The binder covered a mixed surface of ZapA, a cell division protein from Gammaproteobacteria: the exposed edge of a β-strand and the largely nonpolar faces of the adjoining helices, bordered by charged residues. The starting design was a 64-residue minibinder with a short strand and two helices.

Target sequence: MSPISLTIRILDKDYQVNCQPDERDALILSAKMLDEKMEEIRRGSHIIGVERIAVMAALNLAHDLIRSEQSAQDGEESSHLLQSMNSKLSSALSDLNG

Starting binder sequence: SNVTIRPVNPSPEGEAVAAVLKAQYPAIQAIRAGSRAGIRRVLAMIREIVETAARHERERRERN

The predicted pose of the binder on its target:
Amino acid sequence: MSPISLTIRILDKDYQVNCQPDERDALILSAKMLDEKMEEIRRGSHIIGVERIAVMAALNLAHDLIRSEQSAQDGEESSHLLQSMNSKLSSALSDLNG
Amino acid sequence: SNVTIRPVNPSPEGEAVAAVLKAQYPAIQAIRAGSRAGIRRVLAMIREIVETAARHERERRERN
């Protein structure tokens, strides 16, 4: 399969993406989720730079994904790992707000 | 797969957003496909992002 090229928009900036056709939908959805979360964080704080906003948005999205995976979940061991990582996410988000 | 993501107008902020998107999309792809690998990809995404945040915080403190 030939790679495809698409343009996506996050926080009023354009990004050129090259991917395989079967990756397009995941990339478009990921960009939409990131854009929405970054916009929320920016509205809540005017002093945070875009780099920090992107990291915070990704960590909040990862937290949401972990909770969604736990409800569809494979086993207890995986749940313990996800809880450990959730704790690390909370700590990292606290540090970024410091 | 060899995904590339580049801001049309390069900037440090744009590169950071591109790096985050590149870390995130494989987890989304696995979850949409119903893959059992989805949990591992989310954990890998978290590890990578936490390490990036920790590095930026250390660099910020060293400059100040």

All structures were computed, and the effects on binding, however reasonable they seem, were predicted rather than measured. Each variant was made by mutating the running best binder and was compared with it.

The first variant combined Ser1Ile, Arg36Gln and Ile49Ala, and the predicted effect was strongly negative. Ser1 had hydrogen-bonded to target Glu23, Arg36 had formed a salt bridge with target Asp74, and Ile49 had grazed target Val55. The variant could not be placed reliably, so its contacts were unknown and no single mutation could be blamed.

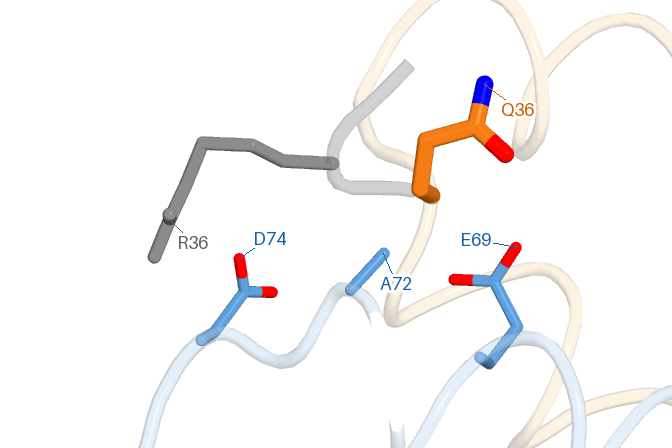
Arg36Gln, laid onto the earlier pose, with target Glu69, Ala72 and Asp74 (old side chain gray, new one orange, target residues blue). These views use one predicted model apiece and draw its polar contacts as dashes; the text counts only contacts that most of the models share.

With Leu21Phe, Arg36Asn and Val50Thr, predicted affinity decreased. In the first helix, Phe21 kept the leucine's contacts with target Ser30 and Ala31 and added Ile8, Leu27 and Leu34. However, Asn36 lost the salt bridge, Thr50 put a hydroxyl near target Leu89, and binder Gln24 lost its hydrogen bond to the backbone of target Ser30. Wider nonpolar contact at one site evidently did not offset the other changes.

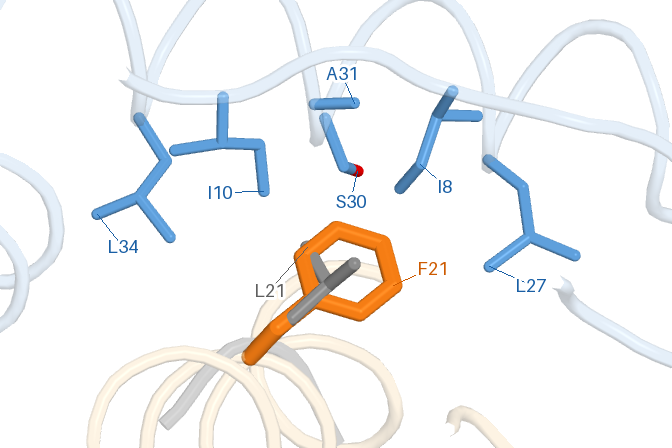
Leu21Phe with target Ile8, Ile10, Leu27, Ser30, Ala31 and Leu34.

Val17Leu with Val42Tyr was expected to reduce affinity. Leu17 still met target Ile10 and Tyr15 and extended to Leu34, Met38 and Val50, while Tyr42 rested against target Ala62. Binder Gln24, Ile28 and Ile39 each lost an interaction, suggesting that the larger side chains had shifted the helices.

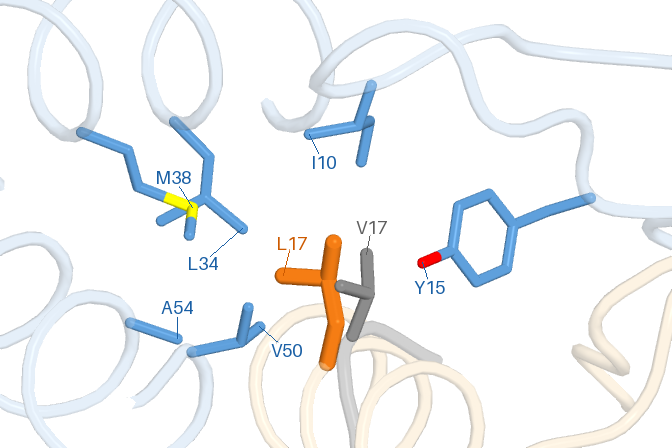
Val17Leu with target Ile10, Tyr15, Leu34, Met38 and Val50.

The variant carrying Arg6His, Leu21Met and Ile39Val ranked lower. His6 preserved the backbone pairing with target Gln16. Met21 gave up target Ser30 and reached Ile8, Ile10 and Tyr15, and Val39 moved from target Glu69 to Ile66. Lost interactions elsewhere, including that of binder Leu43 with target Met85, may have outweighed these additions.

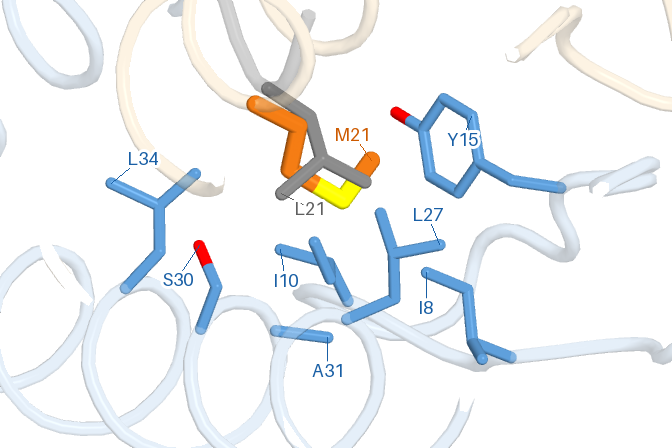
Leu21Met with target Ile8, Ile10, Tyr15, Ser30 and Ala31.

Leu43Ile and Ile49Ala, both in the second helix, were together predicted to destabilize the complex. Ile43 retained target Leu81 and Met85 but exchanged Leu82 for Ile66, and Ala49 no longer reached the target. The β-branched isoleucine may have fitted less well, or the alanine may have left the binder's own core underfilled.

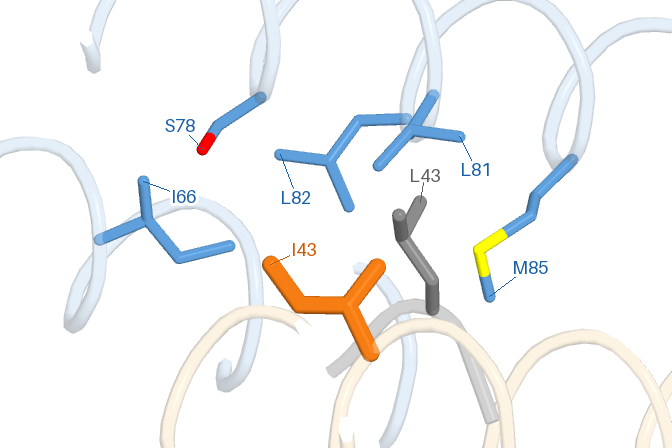
Leu43Ile with target Ile66, Leu81, Leu82 and Met85.

Predicted affinity fell sharply with Ser1Arg and Gln29Asn. Arg1 made no lasting contact in place of the serine's hydrogen bond to target Glu23. The shorter Asn29 still touched target Ala26 but lost the bond to the Asp22 backbone. Contacts with target Ser30, Met33 and Met85 were also lost, so the cost may have been spread across the interface.

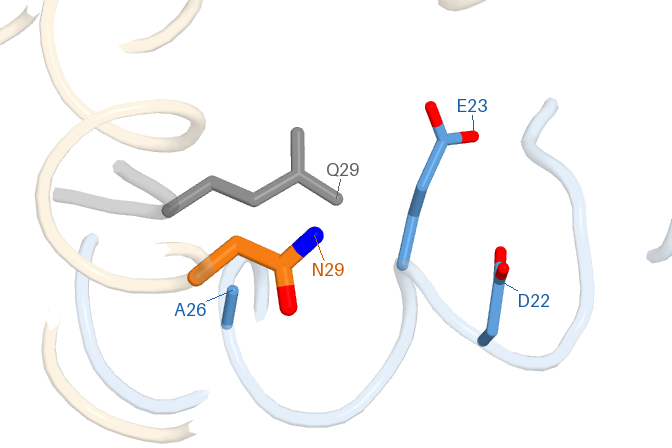
Gln29Asn with target Asp22, Glu23 and Ala26.

Val3Ala with Glu13Asp ranked higher and became the running best. Ala3 kept target Cys19 but lost Leu27, and Asp13 lay against target Val50 as the glutamate had. Binder Tyr25 took over from Ser1 as the hydrogen-bond partner of target Glu23. These modest changes did not clearly explain the gain.

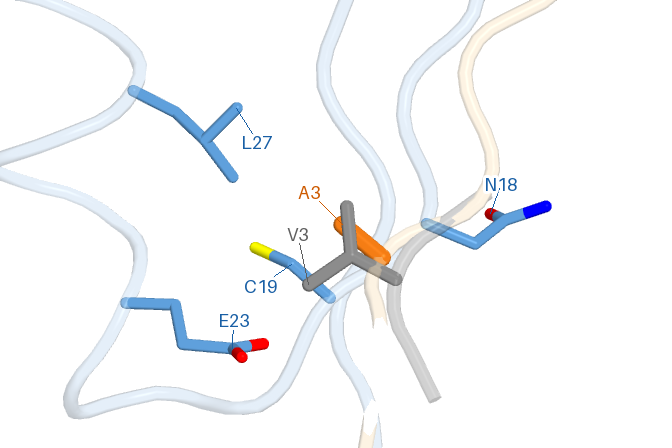
Val3Ala with target Asn18, Cys19, Glu23 and Leu27.

Tyr25Gln and Ile49Asn were expected to reduce affinity greatly, and no dependable binding mode emerged. Tyr25 had both hydrogen-bonded to target Glu23 and covered Leu27, a dual role that glutamine would fill poorly. Ile49 had lain against target Val55, where a polar amide was also a likely mismatch.

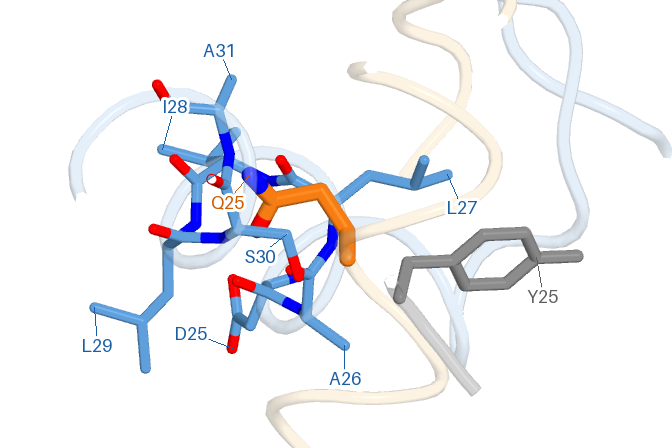
Tyr25Gln, laid onto the earlier pose, with target Ala26, Leu27 and Ser30.

Ser11Trp with Val17Phe ranked far lower, leaving the binder's position uncertain. Ser11, in a loop, had made no persistent target contact, whereas Val17 had nestled against target Ile10 and Tyr15. As with leucine earlier, crowding at position 17 was a plausible cause, although the tryptophan could also have disturbed the loop.

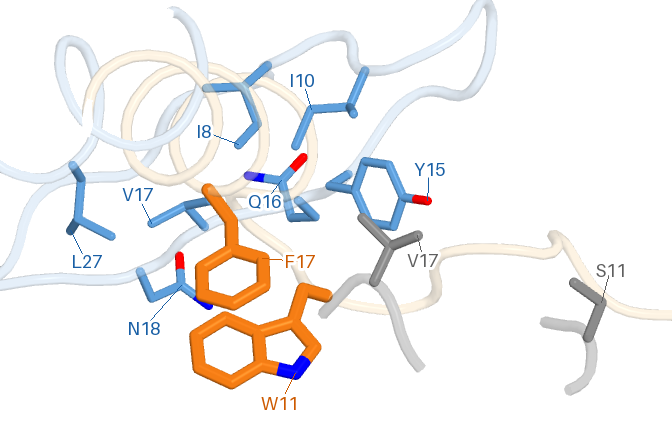
Val17Phe and Ser11Trp, laid onto the earlier pose, with target Ile8, Ile10 and Tyr15.

For Arg6Lys, Val8Thr and Leu43Met, the predicted effect was strongly negative, and the complex could not be modelled with confidence. Arg6 and Val8 had paired through their backbones with target Gln16 and Asp14. Val8 had also touched target Tyr15, and Leu43 target Met85. Threonine's polarity or methionine's flexibility may have mattered, although each mutation looked conservative.

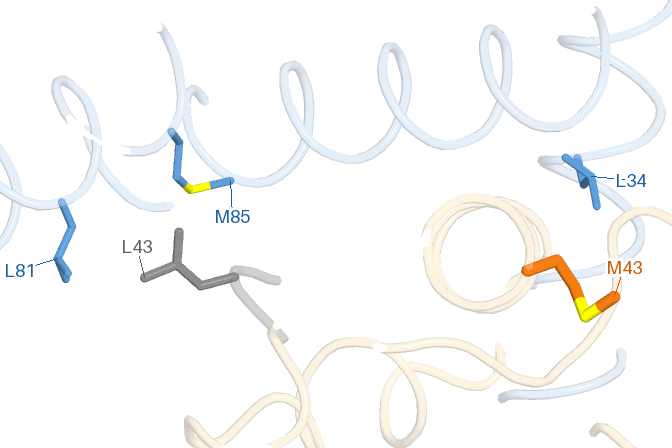
Leu43Met, laid onto the earlier pose, with target Leu34, Leu81 and Met85.

Ile5Leu and Arg6Lys, both in the binder's strand, were predicted to destabilize the complex severely, again with no reliable placement. Ile5 had rested on target Val17, beside the pairing of Arg6 with target Gln16. Leucine favors β-structure less than isoleucine and may have weakened this pairing, but lysine, shared with the previous variant, was equally suspect.

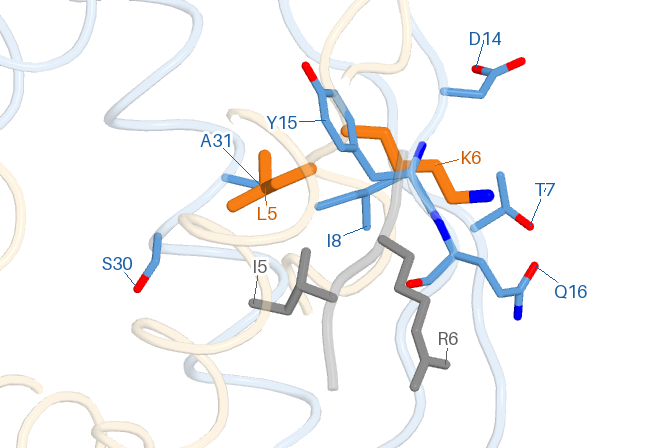
Ile5Leu and Arg6Lys, laid onto the earlier pose, with target Asp14, Tyr15 and Gln16.

Gln24Trp with Ile28Tyr left predicted affinity essentially unchanged, and neither was retained. Trp24 kept the hydrogen bond to the backbone of target Ser30 and added Met33, Leu61 and Ala62. Tyr28 covered much the same patch as isoleucine, including target Leu29, Met33 and Leu65, while binder Gln29 lost its bond to target Asp22. The region apparently had room for large rings.

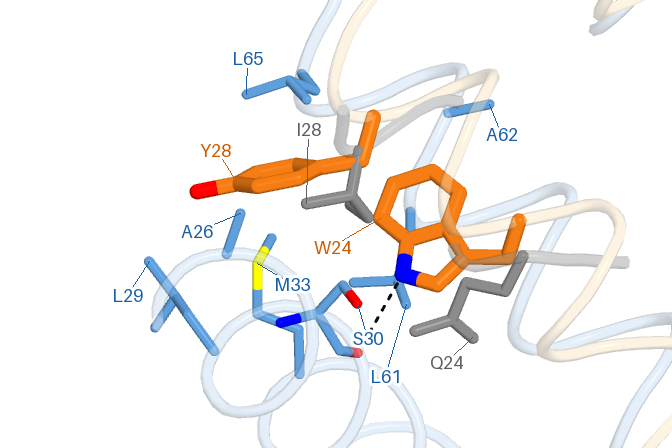
Gln24Trp and Ile28Tyr with target Leu29, Ser30, Met33, Leu61, Ala62 and Leu65.

Gln24Phe with Ile28Arg was expected to enhance affinity, and both were carried forward. Phe24 gave up the hydrogen bond to target Ser30 but added Met33, Leu61 and Leu65, a nonpolar patch well suited to a phenyl ring. Arg28 kept target Leu29, Met33 and Leu65, presumably through its aliphatic stem. Binder Ser1 also regained target Glu23. Burying the ring was a plausible source of the gain, although neither mutation was tested alone.

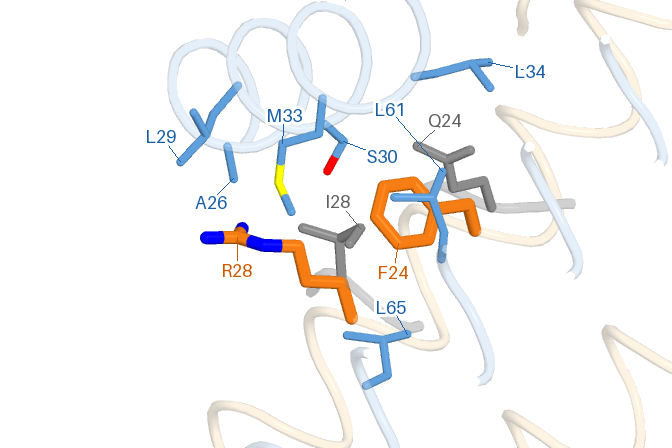
Ile28Arg and Gln24Phe with target Leu29, Ser30, Met33, Leu61 and Leu65.

Pro7Met, Val17Trp and His56Lys ranked far lower, with no trustworthy model of the complex. Pro7 and Val17 had both leaned on target Tyr15, and His56 had hydrogen-bonded to target Glu51. The result again fitted limited space at position 17, but losing the rigid proline or the histidine's bond could also have contributed.

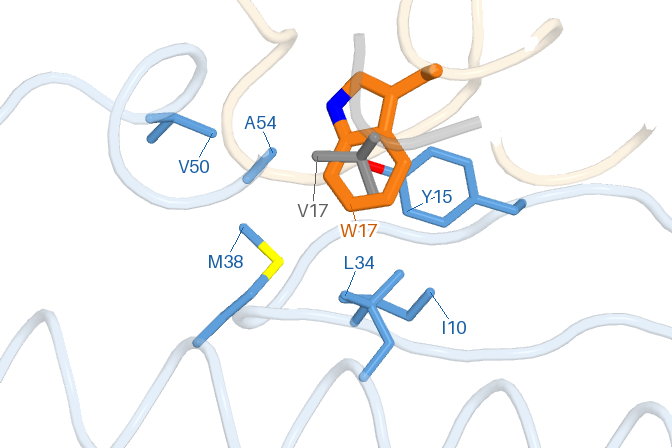
Val17Trp, laid onto the earlier pose, with target Ile10, Tyr15, Leu34 and Met38.

Predicted affinity increased with Ala3Val, Ala27Leu and Arg61Lys, which formed the new running best. Val3 restored the original residue and its contact with target Leu27. Binder Leu27 lay against target Ala62 and Leu65, where alanine had only brushed Leu65. Lys61 settled against target Leu96, whereas arginine had skimmed Asp95 and Gly98. All three added nonpolar contact and may have shared the benefit.

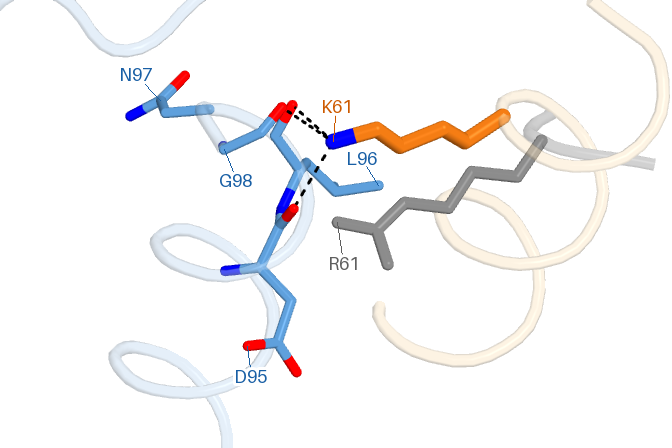
Arg61Lys, with the old binder laid onto the new pose, beside target Asp95, Leu96, Asn97 and Gly98.

Thr4Trp, Leu27Glu and Arg47Ile had a strongly negative predicted effect and gave no reliable arrangement. Thr4 had made backbone and side-chain hydrogen bonds with target Asn18, and Arg47 had touched target Met85. Tryptophan removed the threonine hydroxyl, and glutamate would have brought a charge against target Ala62 and Leu65, both likely liabilities.

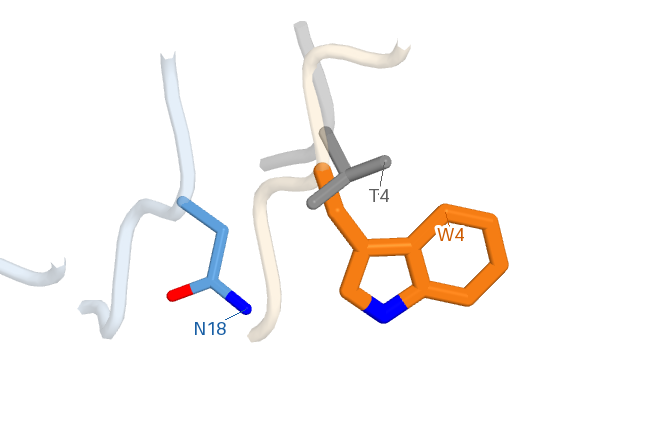
Thr4Trp with target Asn18.

With Arg28Pro, Arg36Glu and Arg47Gln, the predicted effect was about neutral, and the running best stood. Pro28 still touched target Leu65. Glu36 lost the salt bridges to target Asp74 and Glu77 and sat near the like charge of Glu77, but met Leu81. Gln47 left target Met85, which binder Leu43 picked up. The salt bridges thus appeared dispensable here, weakening them as an explanation for the earlier results at position 36.

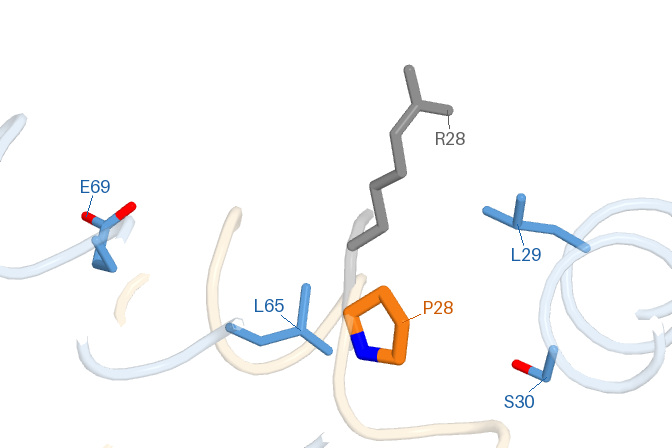
Arg28Pro with target Leu29, Ser30, Leu65 and Glu69.

Val3Tyr with Lys61Ile was expected to reduce affinity substantially. Ile61 kept target Leu96, whereas Tyr3 kept target Cys19 but lost Leu27. Binder Ile5 and Ala18 lost target Tyr15, and Tyr25 lost its hydrogen bond to target Glu23. Since alanine and valine had both been accommodated at position 3, the bulky ring may have displaced the strand.

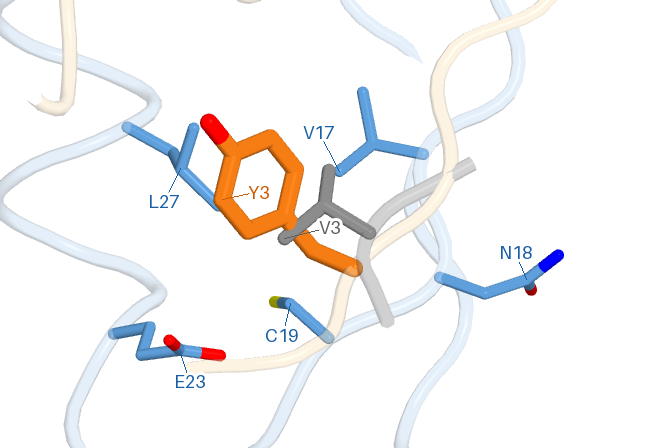
Val3Tyr with target Cys19, Glu23 and Leu27.

Ala18Arg and Leu43Glu were predicted to destabilize the complex markedly, and the binding mode was unresolved. Ala18 had sat against target Tyr15, and Leu43 among target Ile66, Ser78, Leu81 and Leu82. Both mutations introduced charge at largely nonpolar sites, where shedding water was probably costly.

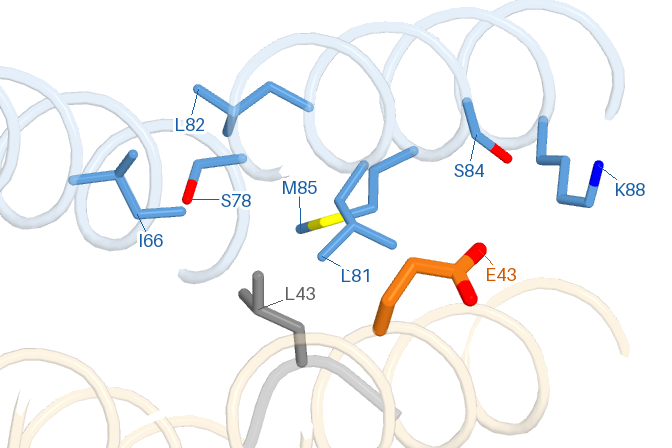
Leu43Glu with target Ile66, Ser78, Leu81, Leu82 and Met85.

The overall best design carried Glu13Asp, Gln24Phe, Ala27Leu, Ile28Arg and Arg61Lys. It ranked far higher than the start, and its interface was predicted with confidence.

Final binder sequence: SNVTIRPVNPSPDGEAVAAVLKAFYPLRQAIRAGSRAGIRRVLAMIREIVETAARHERERKERN

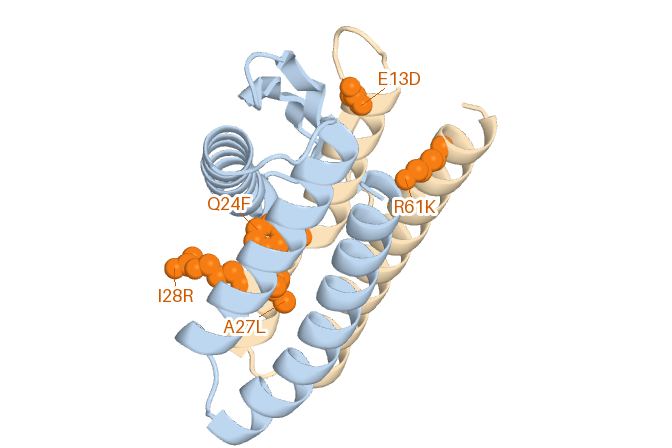
The final complex, with the target pale blue, the binder pale orange and side chains that differ from the start as orange spheres.

Overall, the predictions favored a binder that paired with the target's strand edge and covered its helices with closely fitted nonpolar side chains. Binder Thr4, Arg6 and Val8 supplied backbone hydrogen bonds to target Asn18, Gln16 and Asp14, supported by a small residue at position 3 and by Ile5 and Pro7. In the first helix, the favored residues were compact Val17 and Ala18 against target Tyr15, Leu21 against target Ser30 and Ala31, and Tyr25 hydrogen-bonded to target Glu23. Phe24 and Leu27 covered the nonpolar patch around target Leu65. In the second helix, leucine was preferred at position 43, near target Leu81 and Leu82, and isoleucine at 49.

Position 28 accepted diverse side chains, and position 36 tolerated charge reversal in one combination. The predictions argued against added bulk at positions 3 and 17, charge at 18, 27 and 43, small or polar residues at 49, and even conservative changes in the paired strand. Because every variant combined mutations, these preferences remained inferences.